Q: What chemical problem does this site pose?

A: The target, a DUF2846 domain-containing protein from Polaromonas, presents a largely hydrophobic strand beside loops bearing aromatic and basic side chains. A binder must satisfy the strand's backbone hydrogen bonds while accommodating both greasy and charged neighbours. All structures and binding effects here are computed estimates, not measurements.

Q: The starting design is an 85-residue minibinder, and these are the sequences.

Target: MNLQRLSGFSTPRNRHFTLWALALGCLLLSGCSATGAKFQGLEKPDSDAGEIVVYRPDRLVRGGVAYYVHLDGKEVGMLKNAGFVALRTTPGTHVVLMKAGLQDFFMKARTAEVVLLAGERKFLRFEPSITGSPIVLPNVAYVPVGFGFIAVPEGQAAIELRDLNQSK

Starting binder: QNADDIDDFLLIVRMAGRTVVVGPDPRSQRAFVEFLVELSEDEFREVVRQTLEILERMPKNENTERQARQVRENIREAERRIAAQ

Structure prediction before any mutation:
Amino acid sequence: MNLQRLSGFSTPRNRHFTLWALALGCLLLSGCSATGAKFQGLEKPDSDAGEIVVYRPDRLVRGGVAYYVHLDGKEVGMLKNAGFVALRTTPGTHVVLMKAGLQDFFMKARTAEVVLLAGERKFLRFEPSITGSPIVLPNVAYVPVGFGFIAVPEGQAAIELRDLNQSK
Amino acid sequence: QNADDIDDFLLIVRMAGRTVVVGPDPRSQRAFVEFLVELSEDEFREVVRQTLEILERMPKNENTERQARQVRENIREAERRIAAQ
């Protein structure tokens, strides 16, 4: 199952330029990623504020399911695959809720409670995860999947955020 | 186990040195049909038996039942294609 099967793209009437352009275009479609700022250089919150960063790693599974970010009952953004949303807010206890769009209204909302100190940033990872017990037979395995929504230590979150883009 | 936390499921199928991962997306569903059609009769029967056992045993909610119907339809499609050979 190798990409070397691309040899079937040769055409007698096309110049090498056309073949190169197609190959390069397919390889470099990374320019279609979210256009927001990369996670880098987010200013630290002021000493009397806090920040909650909600992020969604680049995953093939469920990448097309849109989730909307709610902070304390107010919709504040949409979290796209390979994206993050930075929420500046007050110190205290906050509830972040992730809710699927109308076409996926059957999908369970996910919540996280965050206790935020002044000047503090907290990081929440939202990603596909195993959400029940697998069943494993000799030739077929069942893996139940949902979205995980958990707090992540700043050091680990910073690594995972490096390649993500700000989402609207 | 709490079925409410399950949005969908994956089936990981290994037979005859090949593996397919089947999720709710159309691409993986088509790959499952192609995988099944290429199995020998004994391999097909065993994969189907184990798949149906899983569908019986797994937790049920609206999402998993919808996906199970699609898996059953894919098995029937593979059966039709095999019979037409």
């Amino acid at each position: 199952m190798n990409l070397q099967r691309l040899s079937g793209f040769s055409t007698p009437r096309n110049r090498h330029f056309t073949l190169w352009a197609l190959a390069l275009g397919c390889l470099l479609l990374s320019g279609c990623s979210a256009t927001g700022a990369k996670f880098q250089g987010l200013e630290k919150p002021d000493s009397d504020a806090g920040e909650i960063v909600v992020y969604r790693p680049d995953r093939l599974v469920r990448g097309g399911v849109a989730y909307y970010v709610h902070l304390d009952g107010k919709e504040v953004g949409m979290l796209k695959n390979a994206g993050f949303v930075a929420l500046r807010t007050t110190p205290g206890t906050h509830v972040v809720l992730m809710k699927a769009g109308l076409q996926d209204f059957f999908m369970k909302a996910r919540t996280a409670e965050v206790v935020l100190l002044a000047g503090e940033r907290k990081f929440l990872r939202f990603e596909p995860s195993i959400t029940g017990s697998p069943i494993v037979l000799p030739n077929v395995a069942y893996v139940p999947v949902g979205f995980g929504f958990i707090a992540v230590p700043e050091g680990q979150a910073a690594i995972e955020l490096r390649d993500l883009n700000q989402s609207k | 186990q709490n079925a409410d936390d399950i949005d969908d499921f994956l089936l990981i199928v290994r037979m005859a040195g090949r593996t397919v991962v089947v999720g709710p997306d159309p691409r993986s569903q088509r790959a499952f049909v192609e995988f099944l059609v290429e199995l020998s009769e004994d391999e097909f029967r065993e994969v189907v038996r184990q798949t149906l056992e899983i569908l019986e045993r797994m937790p049920k909610n609206e999402n998993t039942e919808r996906q199970a119907r699609q898996v059953r339809e894919n098995i029937r499609e593979a059966e039709r294609r095999i019979a037409a050979q």

What does the first trial, F9Y+L10M, do?

A: It is predicted to leave binding about the same, so the starting design remains the current lead. Both positions lie in the binder strand that pairs with the target. Tyr9 rests on the target's Tyr142 as Phe9 does, and Met10 keeps the backbone bond to the target's Val143, adding some packing there.

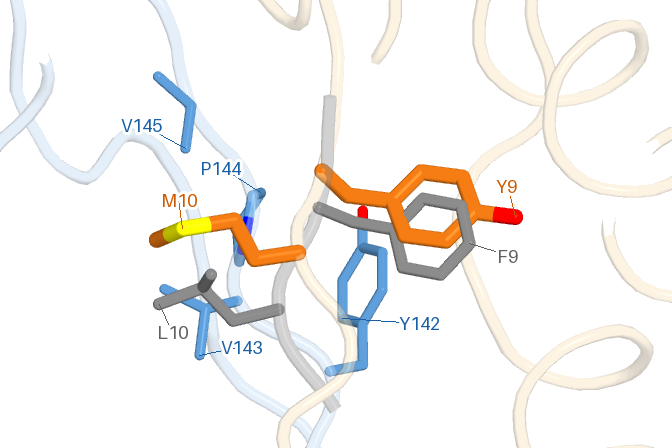
F9Y+L10M near the target's Tyr142, Val143 and Val145, with old side chains gray, new ones orange and target residues blue. Dashes in these pictures mark polar contacts in a single prediction; only those that persist from model to model count as bonds in the text.

Q: And L10F+E53D?

A: Predicted binding hardly moves, and neither replacement is kept. Phe10 preserves the backbone pairing and the contact with the target's Val145. In the binder's second helix, the shorter Asp53 only grazes the target's Leu137, suggesting that Glu53's packing there is dispensable.

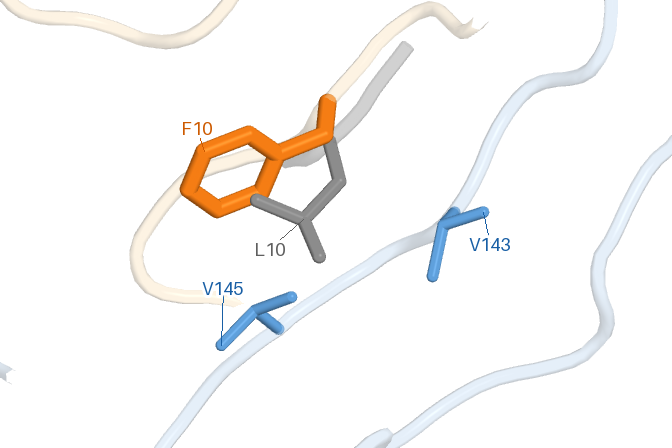
L10F beside the target's Val143 and Val145.

Q: What about D8F+L10I?

A: This pair is predicted to improve binding and becomes the current lead. The binder's Asp8 forms a salt bridge with the target's Arg62, whereas Phe8 nestles among the target's Val61, Arg62, Phe106, Val145 and Phe147. Ile10 repeats leucine's contacts. Such greasy surroundings may suit a neutral residue better than an acid, though the two replacements share the result.

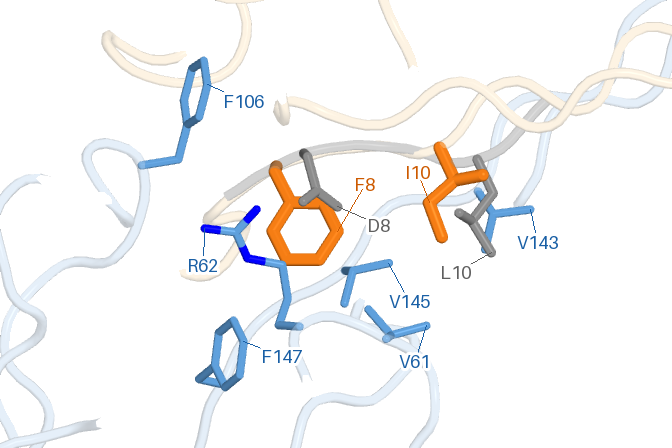
D8F+L10I with the target's Val61, Arg62, Phe106, Val143, Val145 and Phe147.

Q: How does L11K+M58S fare?

A: It is predicted to impair binding severely and is dropped. The binder's Leu11, in the strand, and Met58, in a loop, both lean on the target's Tyr142. Charged and polar substitutes plausibly cover that ring poorly, but the variant has no reliable pose from which to read contacts.

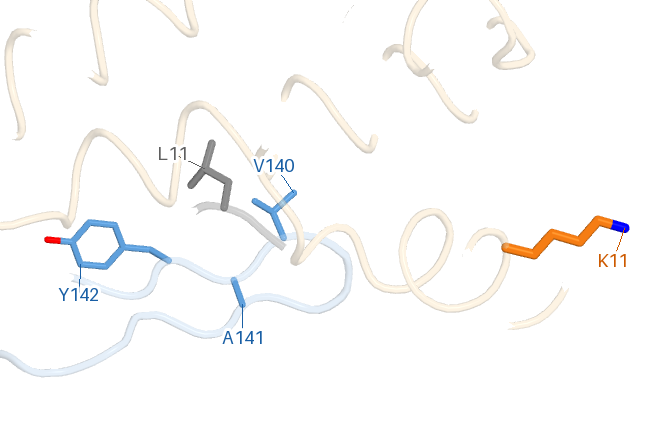
L11K, overlaid on the earlier pose, near the target's Val140, Ala141 and Tyr142.

Q: What happens with D4A+I10L?

A: No real change in binding is predicted, so the current lead stays. In the binder's opening loop, Ala4 loses Asp4's hydrogen bond to the target's Lys108. Leu10 makes the same contacts as isoleucine, hinting that the earlier gain owes more to position 8.

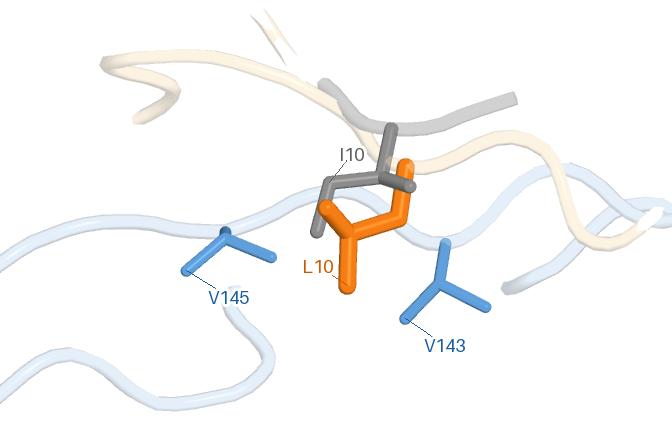
I10L beside the target's Val143 and Val145.

Q: And Q50H+M58A?

A: Binding is predicted to hold steady, and neither is adopted. Gln50, in the binder's second helix, hydrogen-bonds to the backbone of the target's Asn139 and Val140. His50 loses those bonds but keeps another to Asn139 and still touches the target's Leu137. Even the small Ala58 reaches the target's Tyr142.

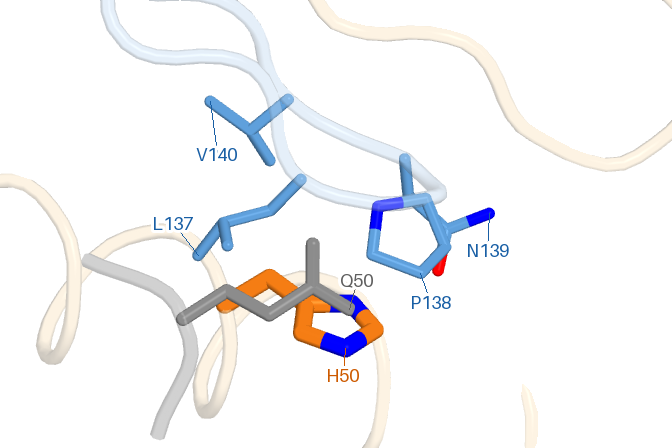
Q50H with the target's Leu137, Pro138, Asn139 and Val140.

Q: What does F8G+E38G do?

A: It leaves predicted binding essentially unchanged and is not kept. Gly8 gives up all the ring's packing but retains the backbone bond to the target's Val145, while the binder's Pro24 and Asp25 gain contact with the target's Phe105. Binder position 38, in the first helix, makes no lasting contact. Perhaps losing Asp8 matters more than gaining a ring, or the new contacts compensate.

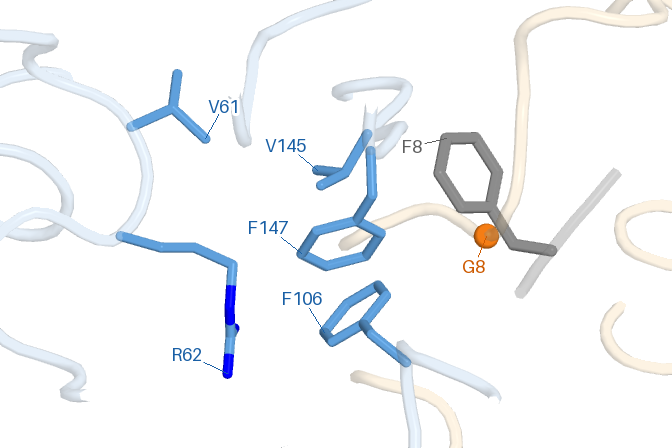
F8G among the target's Val61, Arg62, Phe106, Val145 and Phe147.

Q: What comes of A16G+M58I?

A: The combination is predicted to improve binding, making it the current lead. The binder's Ile58 lies against the target's Tyr142, as methionine does, and loop position 16 stays clear of the target. A stiffer side chain or an easier turn might help, but the contacts do not settle it.

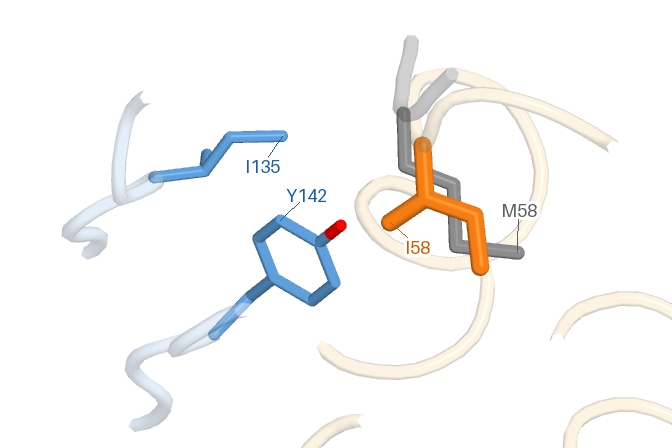
M58I near the target's Ile135 and Tyr142.

Q: How about D25P+V47I?

A: These replacements are predicted to impair binding and are discarded. In a binder loop, Pro25 forfeits Asp25's salt bridge to the target's Arg62. In the second helix, Ile47 reaches the target's Asn139 and Val140, where valine only brushes Val140. The extra packing may not repay the lost charge pair.

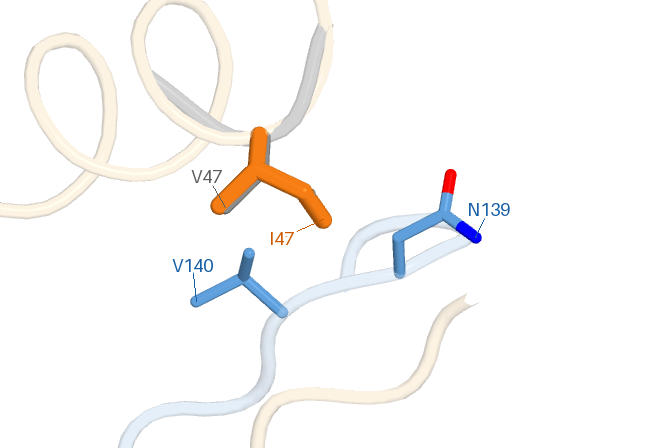
V47I near the target's Asn139 and Val140, with the old binder overlaid on the new pose.

Q: And V13D+Q67N?

A: This trial is predicted to impair binding greatly, so the current lead stands. The binder's Val13 loses its hold on the target's Val140, third-helix position 67 loses the target's Phe106, and the pose shifts. Aspartate is a poor strand former and a poor partner for valine, although the shorter Asn67 may contribute.

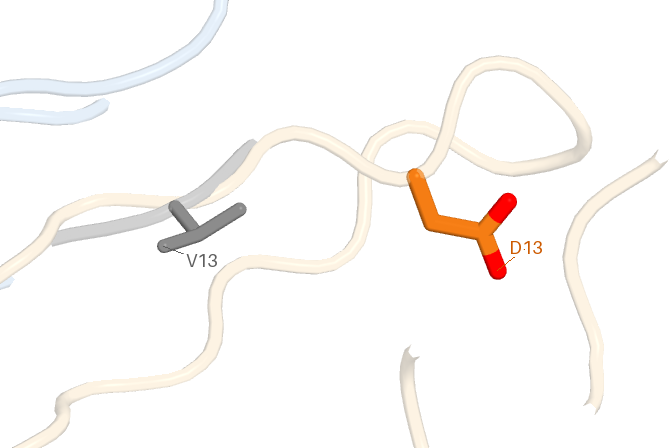
V13D, with the old binder overlaid on the new pose and no target residue near enough to draw.

Q: What about D7F+Q50N?

A: The pair is predicted to impair binding sharply and is set aside. Asp7, in the binder's strand, forms a salt bridge with the target's Arg110 and hydrogen-bonds to the backbone of its Lys108 and Phe147. Phe7 adds packing on the target's Tyr67 but cannot make those bonds. Asn50 loses the bonds to the target's backbone, yet so does the tolerated histidine, which points suspicion toward position 7.

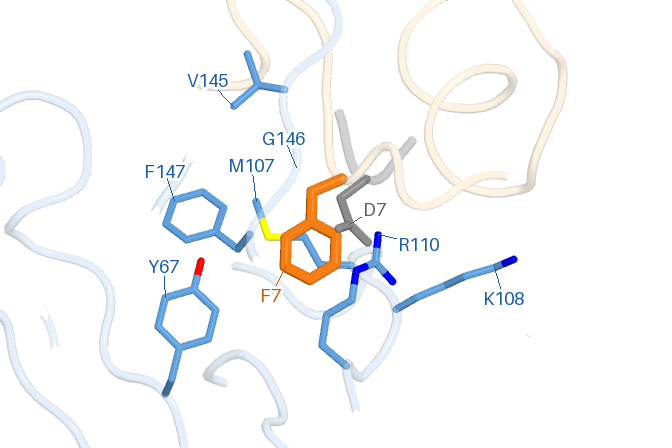
D7F with the target's Tyr67, Lys108, Arg110 and Phe147.

Q: How does E53Q+N63G turn out?

A: It is predicted to impair binding and is not carried forward. The binder's Gln53 still touches the target's Leu137, but Gly63, in the third helix, loses Asn63's hydrogen bond to the backbone of the target's Phe105. Glycine may also loosen that helix.

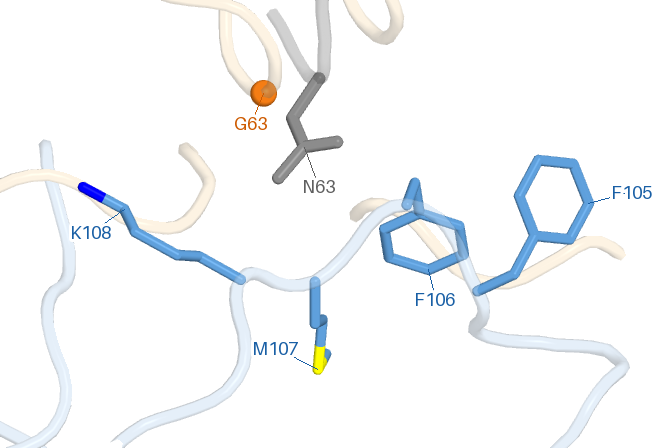
N63G near the target's Phe105, Phe106, Met107 and Lys108.

Q: And E53K+Q70D?

A: Again the replacements are predicted to impair binding, and both are dropped. The binder's Lys53 keeps contact with the target's Leu137, while Asp70, in the third helix, loses Gln70's packing on the target's Phe106. Position 53 may prefer an acid, since aspartate is tolerated, but each loss there comes with a second replacement.

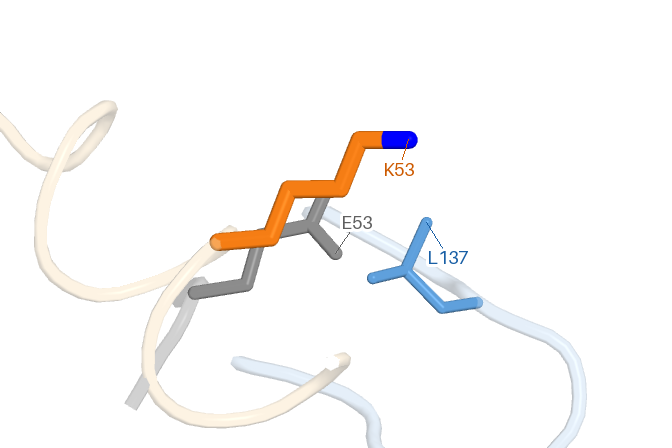
E53K beside the target's Leu137.

Q: What does D5Q+P59A do?

A: It too is predicted to impair binding, leaving the current lead in place. The binder's Gln5 gains a backbone hydrogen bond to the target's Thr131 but removes an acid near its Arg110. In the loop after the second helix, Ala59 scarcely meets the target's Tyr142, which proline packs against. Either loss could matter.

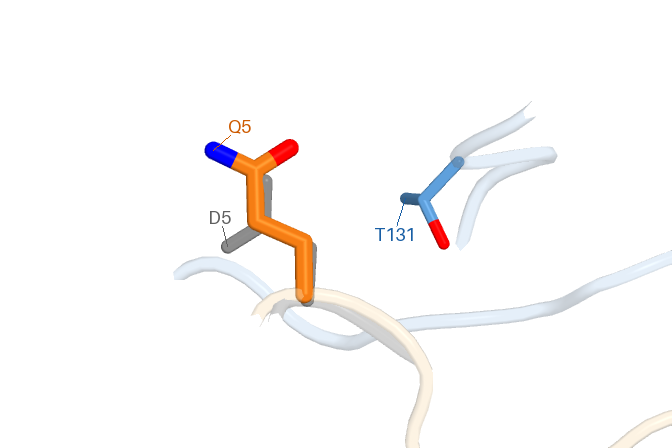
D5Q near the target's Thr131, with the old binder overlaid on the new pose.

Q: What about R27E+R80E?

A: Together they are predicted to improve binding, and this becomes the current lead. Neither position, in the binder's first and third helices, contacts the target steadily before or after. A more negative binder might complement the site's basic residues, but the contacts offer no explanation.

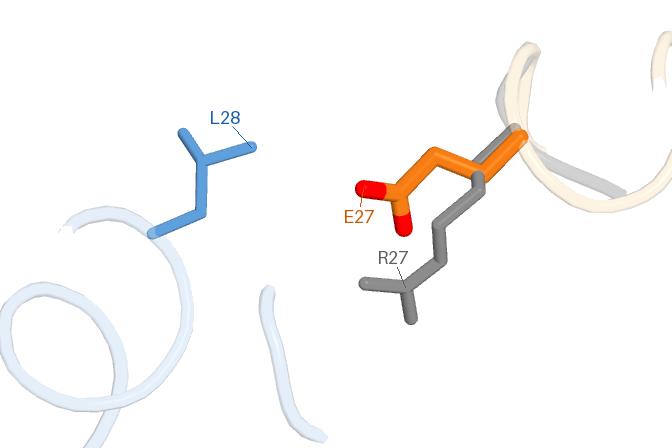
R27E with the target's Leu28.

Q: And Q1L+R14L?

A: This pair is predicted to impair binding markedly and is rejected. At the binder's tip, Leu1 gains packing on the target's Thr131, and Leu14 keeps the strand's backbone bonds to the target's Asn139. However, the binder's Asp4 and Asp7 lose their bonds to the target's Lys108, so the opening loop may be disturbed.

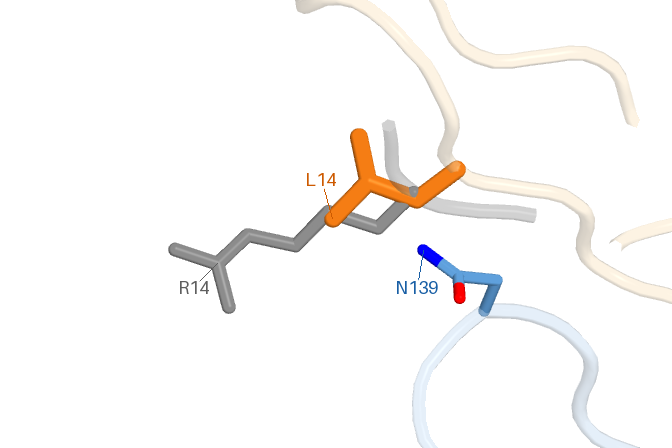
R14L beside the target's Asn139.

Q: How does F8I+I12M fare?

A: It is predicted to impair binding heavily, so neither is kept. The binder's Ile8 no longer reaches the target's Val61 and Phe147, while Met12 retains the backbone bond to the target's Ala141. Since glycine at position 8 is tolerated, lost packing alone seems insufficient. Isoleucine's branching may fit poorly, or Met12 may unsettle the binder's strand.

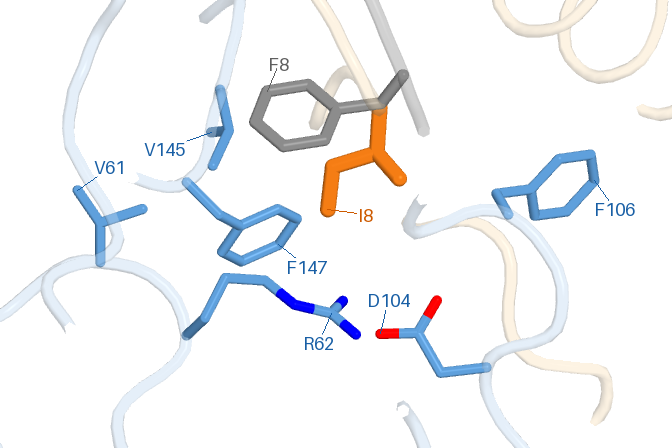
F8I among the target's Val61, Arg62, Phe106, Val145 and Phe147.

Q: Which design is best overall?

A: The one carrying D8F+L10I+A16G+R27E+M58I+R80E, which has a confidently modelled interface and is predicted to bind far better than the start.

Final binder: QNADDIDFFILIVRMGGRTVVVGPDPESQRAFVEFLVELSEDEFREVVRQTLEILERIPKNENTERQARQVRENIREAEERIAAQ

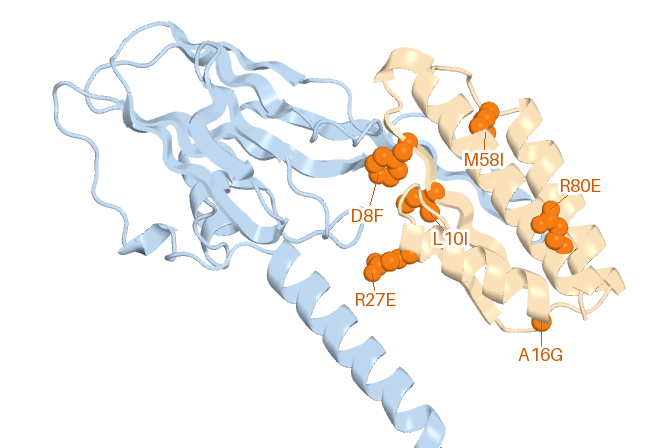
The final complex, with the target pale blue, the binder pale orange and side chains that differ from the start as orange spheres.

Q: What does this target want from a binder?

A: The predictions favor a strand, binder positions 7 to 14, whose backbone pairs with the target from Val145 to Asn139. They favor an acid at binder position 7 for the target's Arg110, and probably another at 25 for its Arg62. Position 8 does well with phenylalanine, though glycine is tolerated, and position 10 accepts several hydrophobic residues.

The target's Tyr142 and Val140 appear to want nonpolar cover, supplied by the binder's Phe9, Leu11, Val13, Ile54, Ile58 and Pro59. Binder position 50 suits a hydrogen-bonding glutamine or histidine, and Asn63, Gln67 and Gln70 seem worth keeping near the target's Phe105 and Phe106.

The predictions discourage charges at binder positions 11 and 13, trading polar anchors for extra packing, and casual changes at 12 and 14. Because every trial pairs two replacements, each single-position preference remains an inference.